Student: The target is a nuclear pore complex subunit from Bacteroidota: METIEIVGTNKSPFVKFDAEVGLIEIKGRSAIENTIEFYKPLVEWISLYRSSPKASTEIKIYLEYFNTATSKCLTDLFKEIDALFKDGYQVNFNWYYEDEDILESGQDYQSFLKVPFNMVELEIAD

The starting nanobody, numbered sequentially along its chain, is: QVQLVETGGGLVQTGGSLRLSCKASGRPLSIYTMGWFRQAPGKERDFVAKISALRGRETYADSVKGRFTISRDNASNMVYLLMNNLKPEDTAVYYCAAVSPPFGYGKYAEDYDYWGQGTQVTVSS

Structure prediction before any mutation:
């Protein structure tokens, strides 16, 4: 499978999906105008990855901000990851947060899914 | 489809208090994160407070912390905003808003799906 790597902007996150090492990483800000167009290929990539996944997959989600349109697309994306976990593979799901609003968003997703989230508090840097 | 109706607005002196009420109908209030926003003339709708659906966590704008209290009563399908120590800059139309988890950051008007008609609060000098 081809690696996905997308450079982040002020309105769209950095993305790195690498099937050779089992990495799914989304980082930054998501306030994209056409949210479905951005996220649909990412959901499809994870669906294909599930047909021959690594024994262990590392998930790194660090969103400083995201809007409600993004939250709906993330639901579809996280359901594919949850399905990978339900298929019996090891999934290390890391939800990084700097404030309580992002922490609570991660807690909401975890309440709807079976895969356990590791909630990782980041210290506010200088 | 949830419908939201605000009541309790009015004219009050500086330093006074008001309690706004928001009645939800059509759907149980318990499934929504509820927010209060306000809009002064010529300005955008600004975040005031929210109370989360699943954990009841209260969040306030810095300008109202310590003066305003959001609360909910799921049995009566009501959300309240108790406003103490009111100031002229609190003058605005106040709106009740709702969104079900999962949702975005929850501090912007675009994060909420359902809105009331608004109730006017006027704080005189």
């Amino acid at each position: 499978m081809e690696t996905i790597e997308i450079v982040g902007t002020n309105k769209s996150p950095f993305v790195k999906f690498d099937a050779e090492v089992g990495l799914i990483e989304i980082k930054g800000r998501s306030a994209i105008e056409n949210t479905i167009e951005f996220y649909k290929p990412l959901v499809e990539w994870i669906s294909l990855y599930r047909s021959s996944p690594k024994a262990s997959t590392e998930i790194k989600i660090y969103l400083e901000y995201f809007n409600t349109a993004t939250s709906k697309c993330l639901t579809d994306l996280f359901k594919e990851i949850d399905a990978l976990f339900k298929d019996g593979y090891q999934v290390n799901f890391n939800w990084y947060y700097e404030d309580e609003d992002i922490l609570e968003s991660g807690q909401d997703y975890q309440s709807f899914l079976k895969v356990p989230f590791n909630m990782v508090e980041l210290e506010i840097a200088d | 489809q949830v419908q939201l109706v605000e009541t309790g607005g009015g004219l009050v002196q500086t330093g006074g208090s008001l309690r706004l009420s928001c009645k939800a109908s059509g759907r149980p209030l318990s499934i929504y994160t509820m927010g209060w926003f306000r809009q002064a003339p010529g300005k955008e709708r600004d975040f005031v407070a929210k109370i989360s659906a699943l954990r009841g966590r209260e969040t306030y704008a810095d300008s109202v912390k310590g003066r305003f209290t959001i609360s909910r009563d799921n049995a009566s399908n009501m959300v309240y905003l108790l406003m103490n120590n009111l100031k002229p800059e609190d003058t605005a139309v106040y709106y009740c808003a709702a969104v079900s988890p999962p949702f975005g950051y929850g501090k912007y008007a675009e994060d909420y799906d359902y809105w009331g008609q608004g109730t006017q609060v006027t704080v005189s000098s």

Tutor: All structures and binding outcomes here are predictions, with no experiments behind them.

Student: What do the binder edits serine 52 to isoleucine and tyrosine 105 to methionine do to binding?

Tutor: Decline, and a large one is predicted. In the baseline, CDR2's Ser52 hydrogen-bonds to target Glu104. CDR3's Tyr105 lies against target Tyr65, Asp99, Asp101 and Ile102, hydrogen-bonding to Asp99. The candidate has no reliable bound model. Losing polar groups may matter, but neither edit can be singled out.

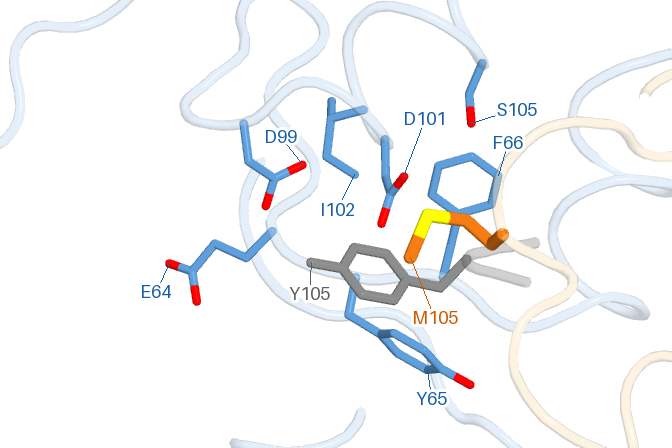
Tyrosine 105 to methionine, with the old side chain gray, the new one orange, and target residues including Tyr65 and Asp99 blue. Only one of the repeated predictions is pictured each time, with dashes for its possible hydrogen bonds; the text counts only contacts that most of the models share.

Student: True or false: leucine 29 to isoleucine with phenylalanine 103 to valine would cost some binding.

Tutor: False; predicted binding improves, making this the baseline. Position 29 in CDR1 has no steady contact either way. In CDR3, Phe103 rests against target Thr68, whereas Val103's backbone hydrogen-bonds to target Ser105. Binder Glu110 gains a bond to target Asn67, though binder Arg57 loses its salt bridge to target Glu100. The smaller residue may help the loop settle, but the edits' contributions can't be separated.

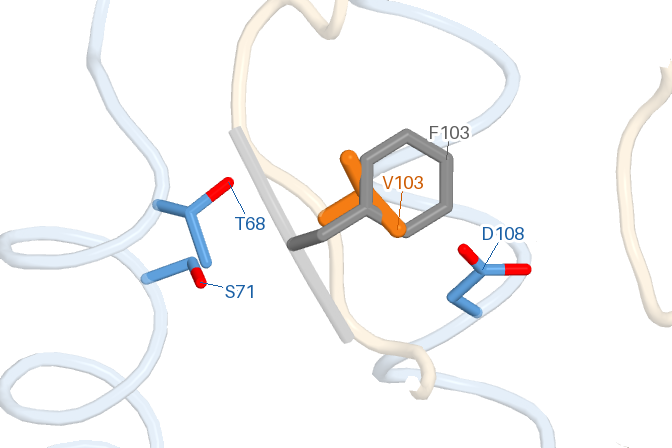
Phenylalanine 103 to valine, with target Thr68, Ser71 and Asp108.

Student: True or false: with valine 99 to proline, it binds less tightly than the baseline.

Tutor: True, far less tightly by prediction. CDR3's Val99 only grazes target Thr68, yet proline leaves no credible complex. Its constrained backbone may distort the loop.

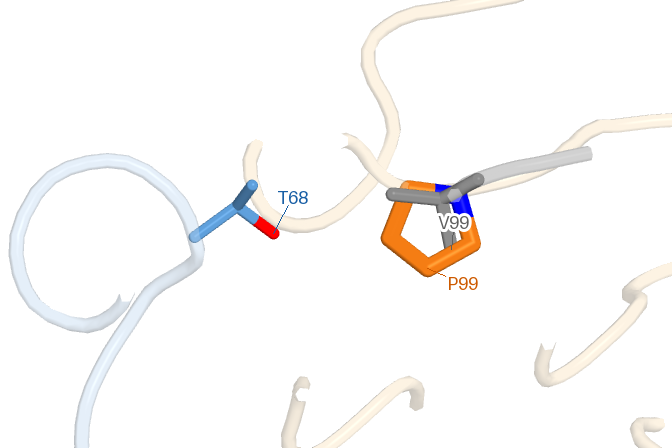
Valine 99 to proline, with target Thr68.

Student: Is proline 101 to lysine worse at binding?

Tutor: Yes, it is predicted to be much worse. CDR3's Lys101 lies against target Asp108, which proline only brushes, but packing is lost between binder Leu54 and that aspartate, and between binder Tyr105 and target Asp99. Proline's stiffness may matter more than a complementary charge.

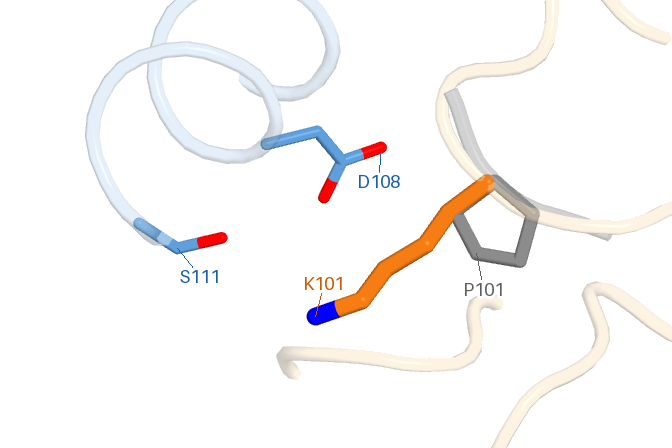
Proline 101 to lysine, with target Asp108 and Ser111.

Student: Does aspartate 113 to asparagine hurt or help?

Tutor: Neither, as modelled, so the baseline stays. Neutralizing this CDR3 residue removes a salt bridge to target Lys72. The backbones of binder Ser100 and Pro102 gain hydrogen bonds to that lysine, perhaps compensating.

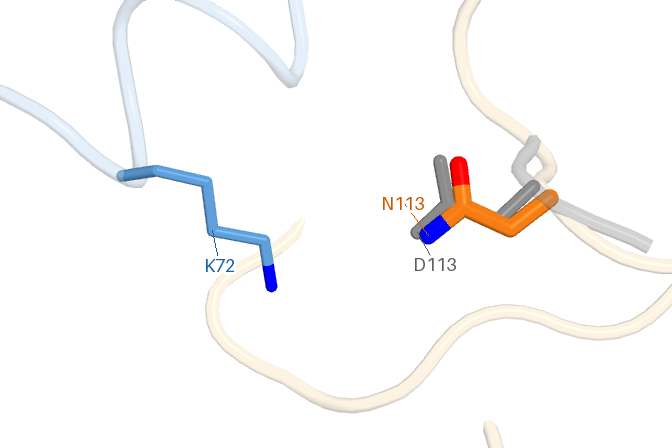
Aspartate 113 to asparagine, with target Lys72.

Student: With proline 102 to phenylalanine and tyrosine 105 to asparagine, does it hold on as well?

Tutor: No, its predicted hold is far weaker. CDR3's Pro102 nestles against target Tyr109 and Phe112, its backbone hydrogen-bonding to target Ser71. No dependable complex emerges after the edits. Phenylalanine may crowd that aromatic patch, although binder Tyr105's ring is lost too.

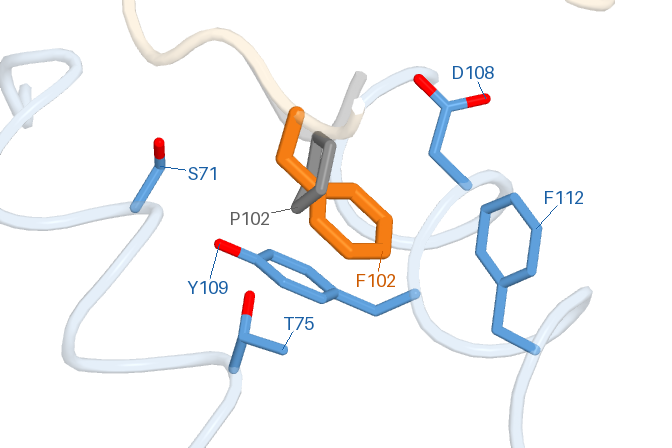
Proline 102 to phenylalanine, with target Ser71, Tyr109 and Phe112.

Student: Give me a verdict on the effect of threonine 33 to asparagine.

Tutor: Improvement, by prediction, and it becomes the baseline. Neither residue at this CDR1 position contacts the target steadily. Binder Pro102 gains packing against target Asp108, suggesting an indirect effect whose cause the contacts don't reveal.

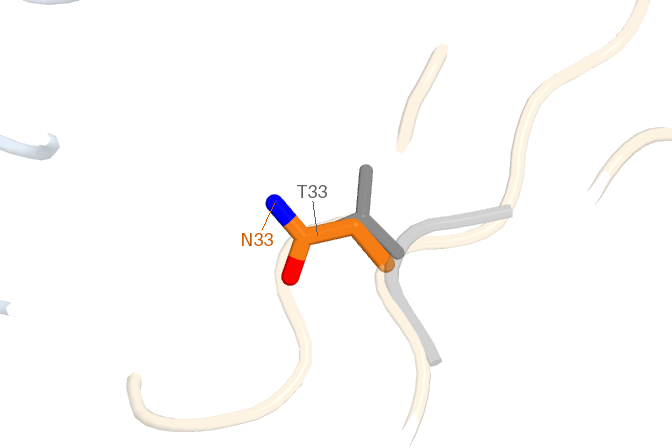
Threonine 33 to asparagine, with no target residue close enough to draw.

Student: True or false: isoleucine 29 to valine with tyrosine 105 to serine would cost binding.

Tutor: False; predicted binding is retained, and the baseline stands. Position 29 still lacks steady contact. Binder Ser105 lets go of target Asp99, Asp101 and Ile102, but keeps the packing on target Tyr65 and a backbone bond with target Phe66. Binder Asp111 also gains packing on target Thr68. The ring at 105 appears dispensable here.

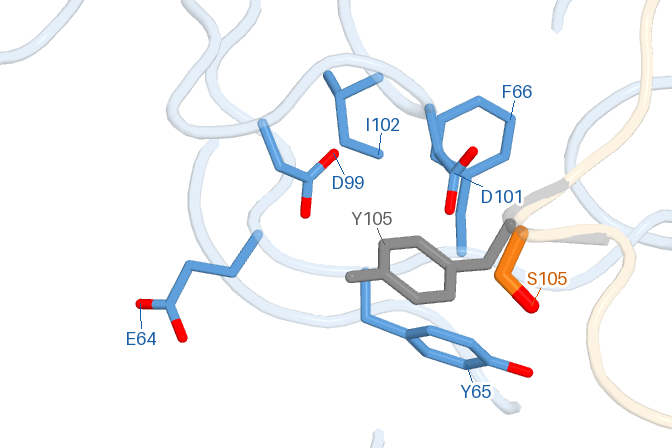
Tyrosine 105 to serine, with target Tyr65, Phe66 and Asp99.

Student: Is proline 101 to arginine with proline 102 to glutamate worse than the baseline?

Tutor: Yes, far worse in the prediction, with no convincing bound arrangement. Both prolines rest against target Asp108. Replacing them may loosen CDR3, and glutamate would bring negative charge to an acidic, aromatic patch.

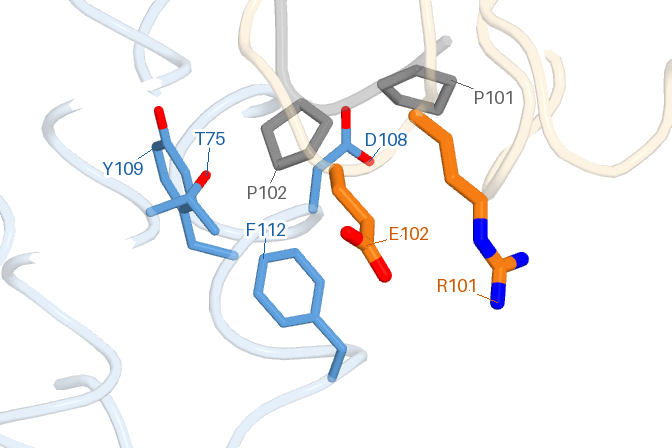
Proline 101 to arginine and proline 102 to glutamate, with target Asp108, Tyr109 and Phe112.

Student: Does tyrosine 105 to glutamine with glycine 106 to alanine hurt or help?

Tutor: It helps predicted binding, and both edits enter the baseline. Binder Gln105 still packs against target Tyr65, Asp101 and Ile102 and hydrogen-bonds to target Asp99, while its amide reaches the backbones of target Glu64 and Phe66. A few hydrogen bonds elsewhere disappear. The flexible amide may suit this polar site, but binder Ala106, despite having no steady contact, could contribute by stiffening the loop.

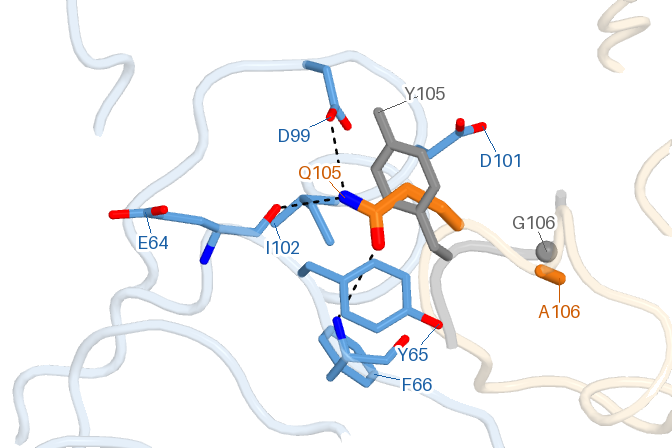
Tyrosine 105 to glutamine and glycine 106 to alanine, with target Glu64, Tyr65, Phe66 and Asp99.

Student: Does proline 102 to serine help or hurt?

Tutor: It hurts predicted binding badly. Proline fits against target Asp108, Tyr109 and Phe112, while serine yields no trustworthy placement. This lone edit suggests the compact, rigid ring itself matters.

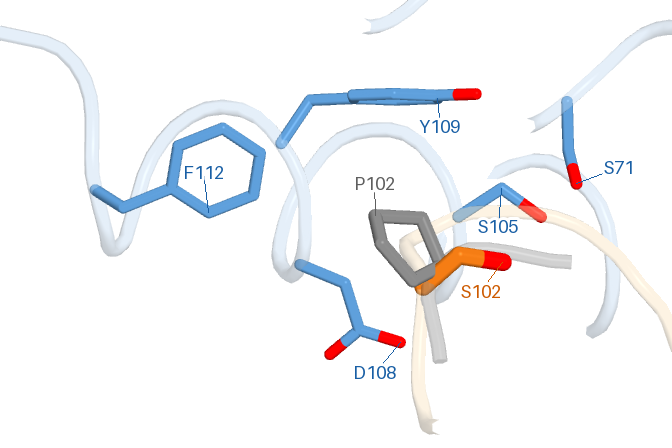
Proline 102 to serine, laid onto the earlier design's pose, with target Asp108, Tyr109 and Phe112.

Student: With glutamine 105 to glutamate and aspartate 111 to arginine, is the hold as good?

Tutor: No, it is expected to be much weaker, and the complex can't be modelled reliably. Glutamate would face target Asp99 and Asp101 with a like charge and no amide to donate hydrogen bonds. Arginine could disrupt the bonds between CDR3's Asp111 and target Thr68. Either could be responsible.

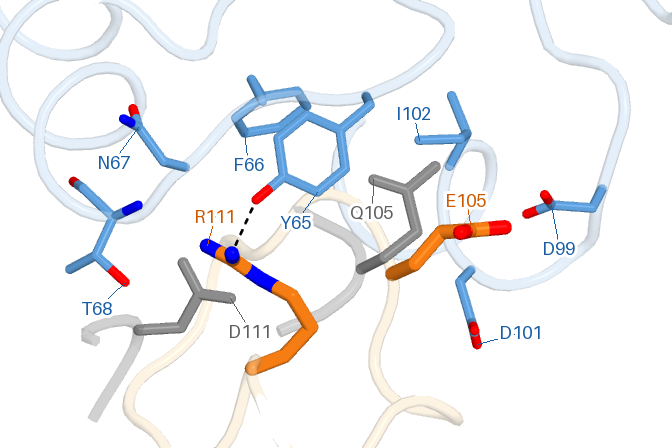
Glutamine 105 to glutamate and aspartate 111 to arginine, with target Thr68, Asp99 and Asp101.

Student: A verdict on serine 52 to leucine?

Tutor: Decline, in predicted binding. Leucine packs against target Glu104 but cannot hydrogen-bond as serine does. Salt bridges from binder Arg55 to target Glu104 and binder Lys107 to target Asp101 also vanish. Greasy bulk seems ill suited to this charged surface.

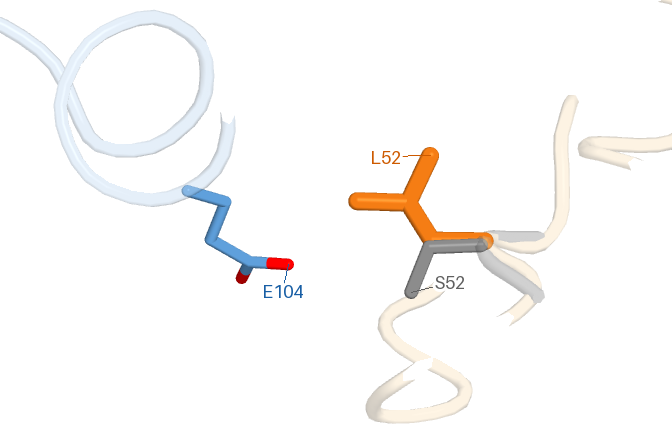
Serine 52 to leucine, with target Glu104.

Student: True or false: leucine 54 to glutamate would cost binding.

Tutor: False; computed binding holds level, so the baseline remains. Either residue at this CDR2 position only skims target Asp108, which may be why the charge is tolerated.

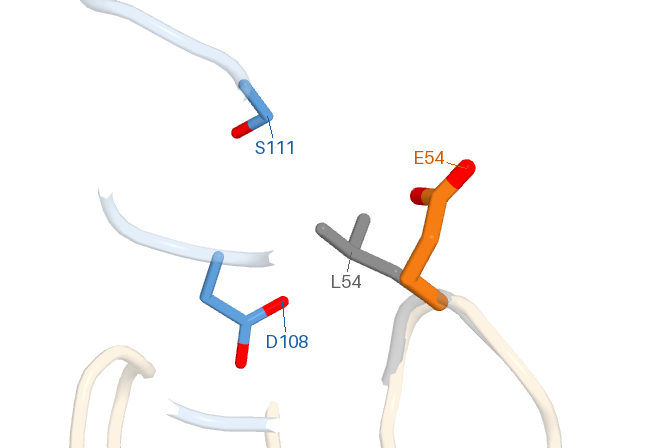
Leucine 54 to glutamate, with target Asp108 and Ser111.

Student: True or false: the aspartate 113 to tyrosine candidate binds less tightly.

Tutor: False; predicted binding is roughly equal, and the edit isn't kept. Tyrosine trades the salt bridge with target Lys72 for packing on target Thr68, while binder Ser100's backbone again picks up the lysine. That bridge seems replaceable.

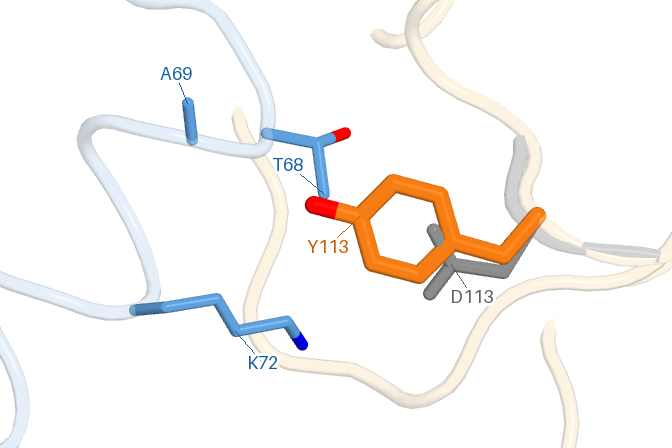
Aspartate 113 to tyrosine, with target Thr68, Ala69 and Lys72.

Student: Is glycine 104 to histidine with tyrosine 108 to phenylalanine worse at binding?

Tutor: Yes, far worse as modelled. In CDR3, Gly104 makes only glancing contact, whereas histidine presses against target Asp101, Glu104, Ser105 and Asp108. Binder Pro102 loses target Ser71 and Phe112, and binder Phe108 lacks tyrosine's contact with target Tyr65. Histidine's bulk may displace the loop, though the missing hydroxyl could also matter.

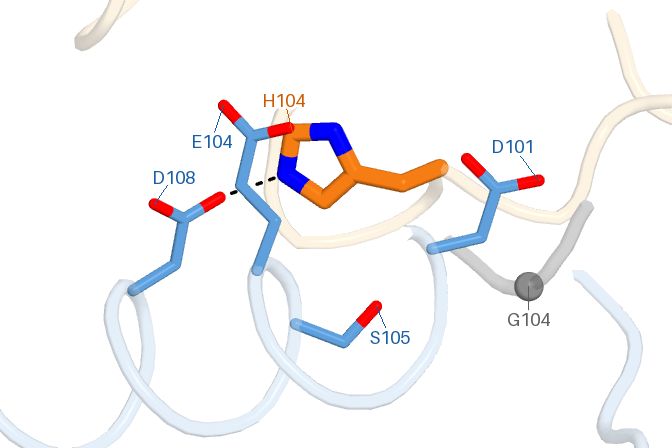
Glycine 104 to histidine, with the old binder laid onto the new pose, beside target Asp101, Glu104, Ser105 and Asp108.

Student: Which design is best overall?

Tutor: The one carrying leucine 29 to isoleucine, threonine 33 to asparagine, phenylalanine 103 to valine, tyrosine 105 to glutamine and glycine 106 to alanine. Its interface is confidently modelled, and its predicted binding is far better than the start's: QVQLVETGGGLVQTGGSLRLSCKASGRPISIYNMGWFRQAPGKERDFVAKISALRGRETYADSVKGRFTISRDNASNMVYLLMNNLKPEDTAVYYCAAVSPPVGQAKYAEDYDYWGQGTQVTVSS

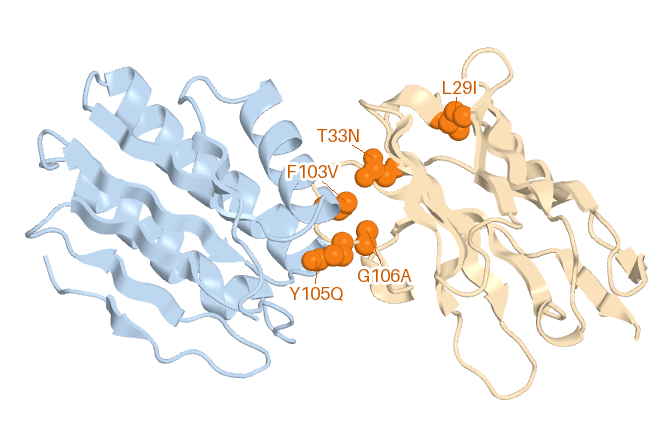
The final complex, with the target pale blue, the binder pale orange, and side chains that differ from the start as orange spheres.

Student: What does this target want from a binder?

Tutor: The predictions favor positive and small polar side chains facing target Glu100, Asp101, Glu104 and Asp108. Binder Lys50, Arg55, Arg57 and Lys107 supply salt bridges there, though no candidate edits them, and binder Ser52 adds a hydrogen bond.

In CDR3, they favor Pro102 against the target's aromatic patch, with Pro101 beside it, and a neutral hydrogen-bonding residue at 105, best seen as glutamine paired with Ala106. Binder Val103, Tyr108 and Asp111 add further contacts, while binder positions 54 and 113 tolerate the replacements tried.

They disfavor replacing either proline, adding one at 99, or placing greasy bulk at 52. Bulk at binder 104 and negative charge at 105 also look risky, though that evidence comes only from paired edits.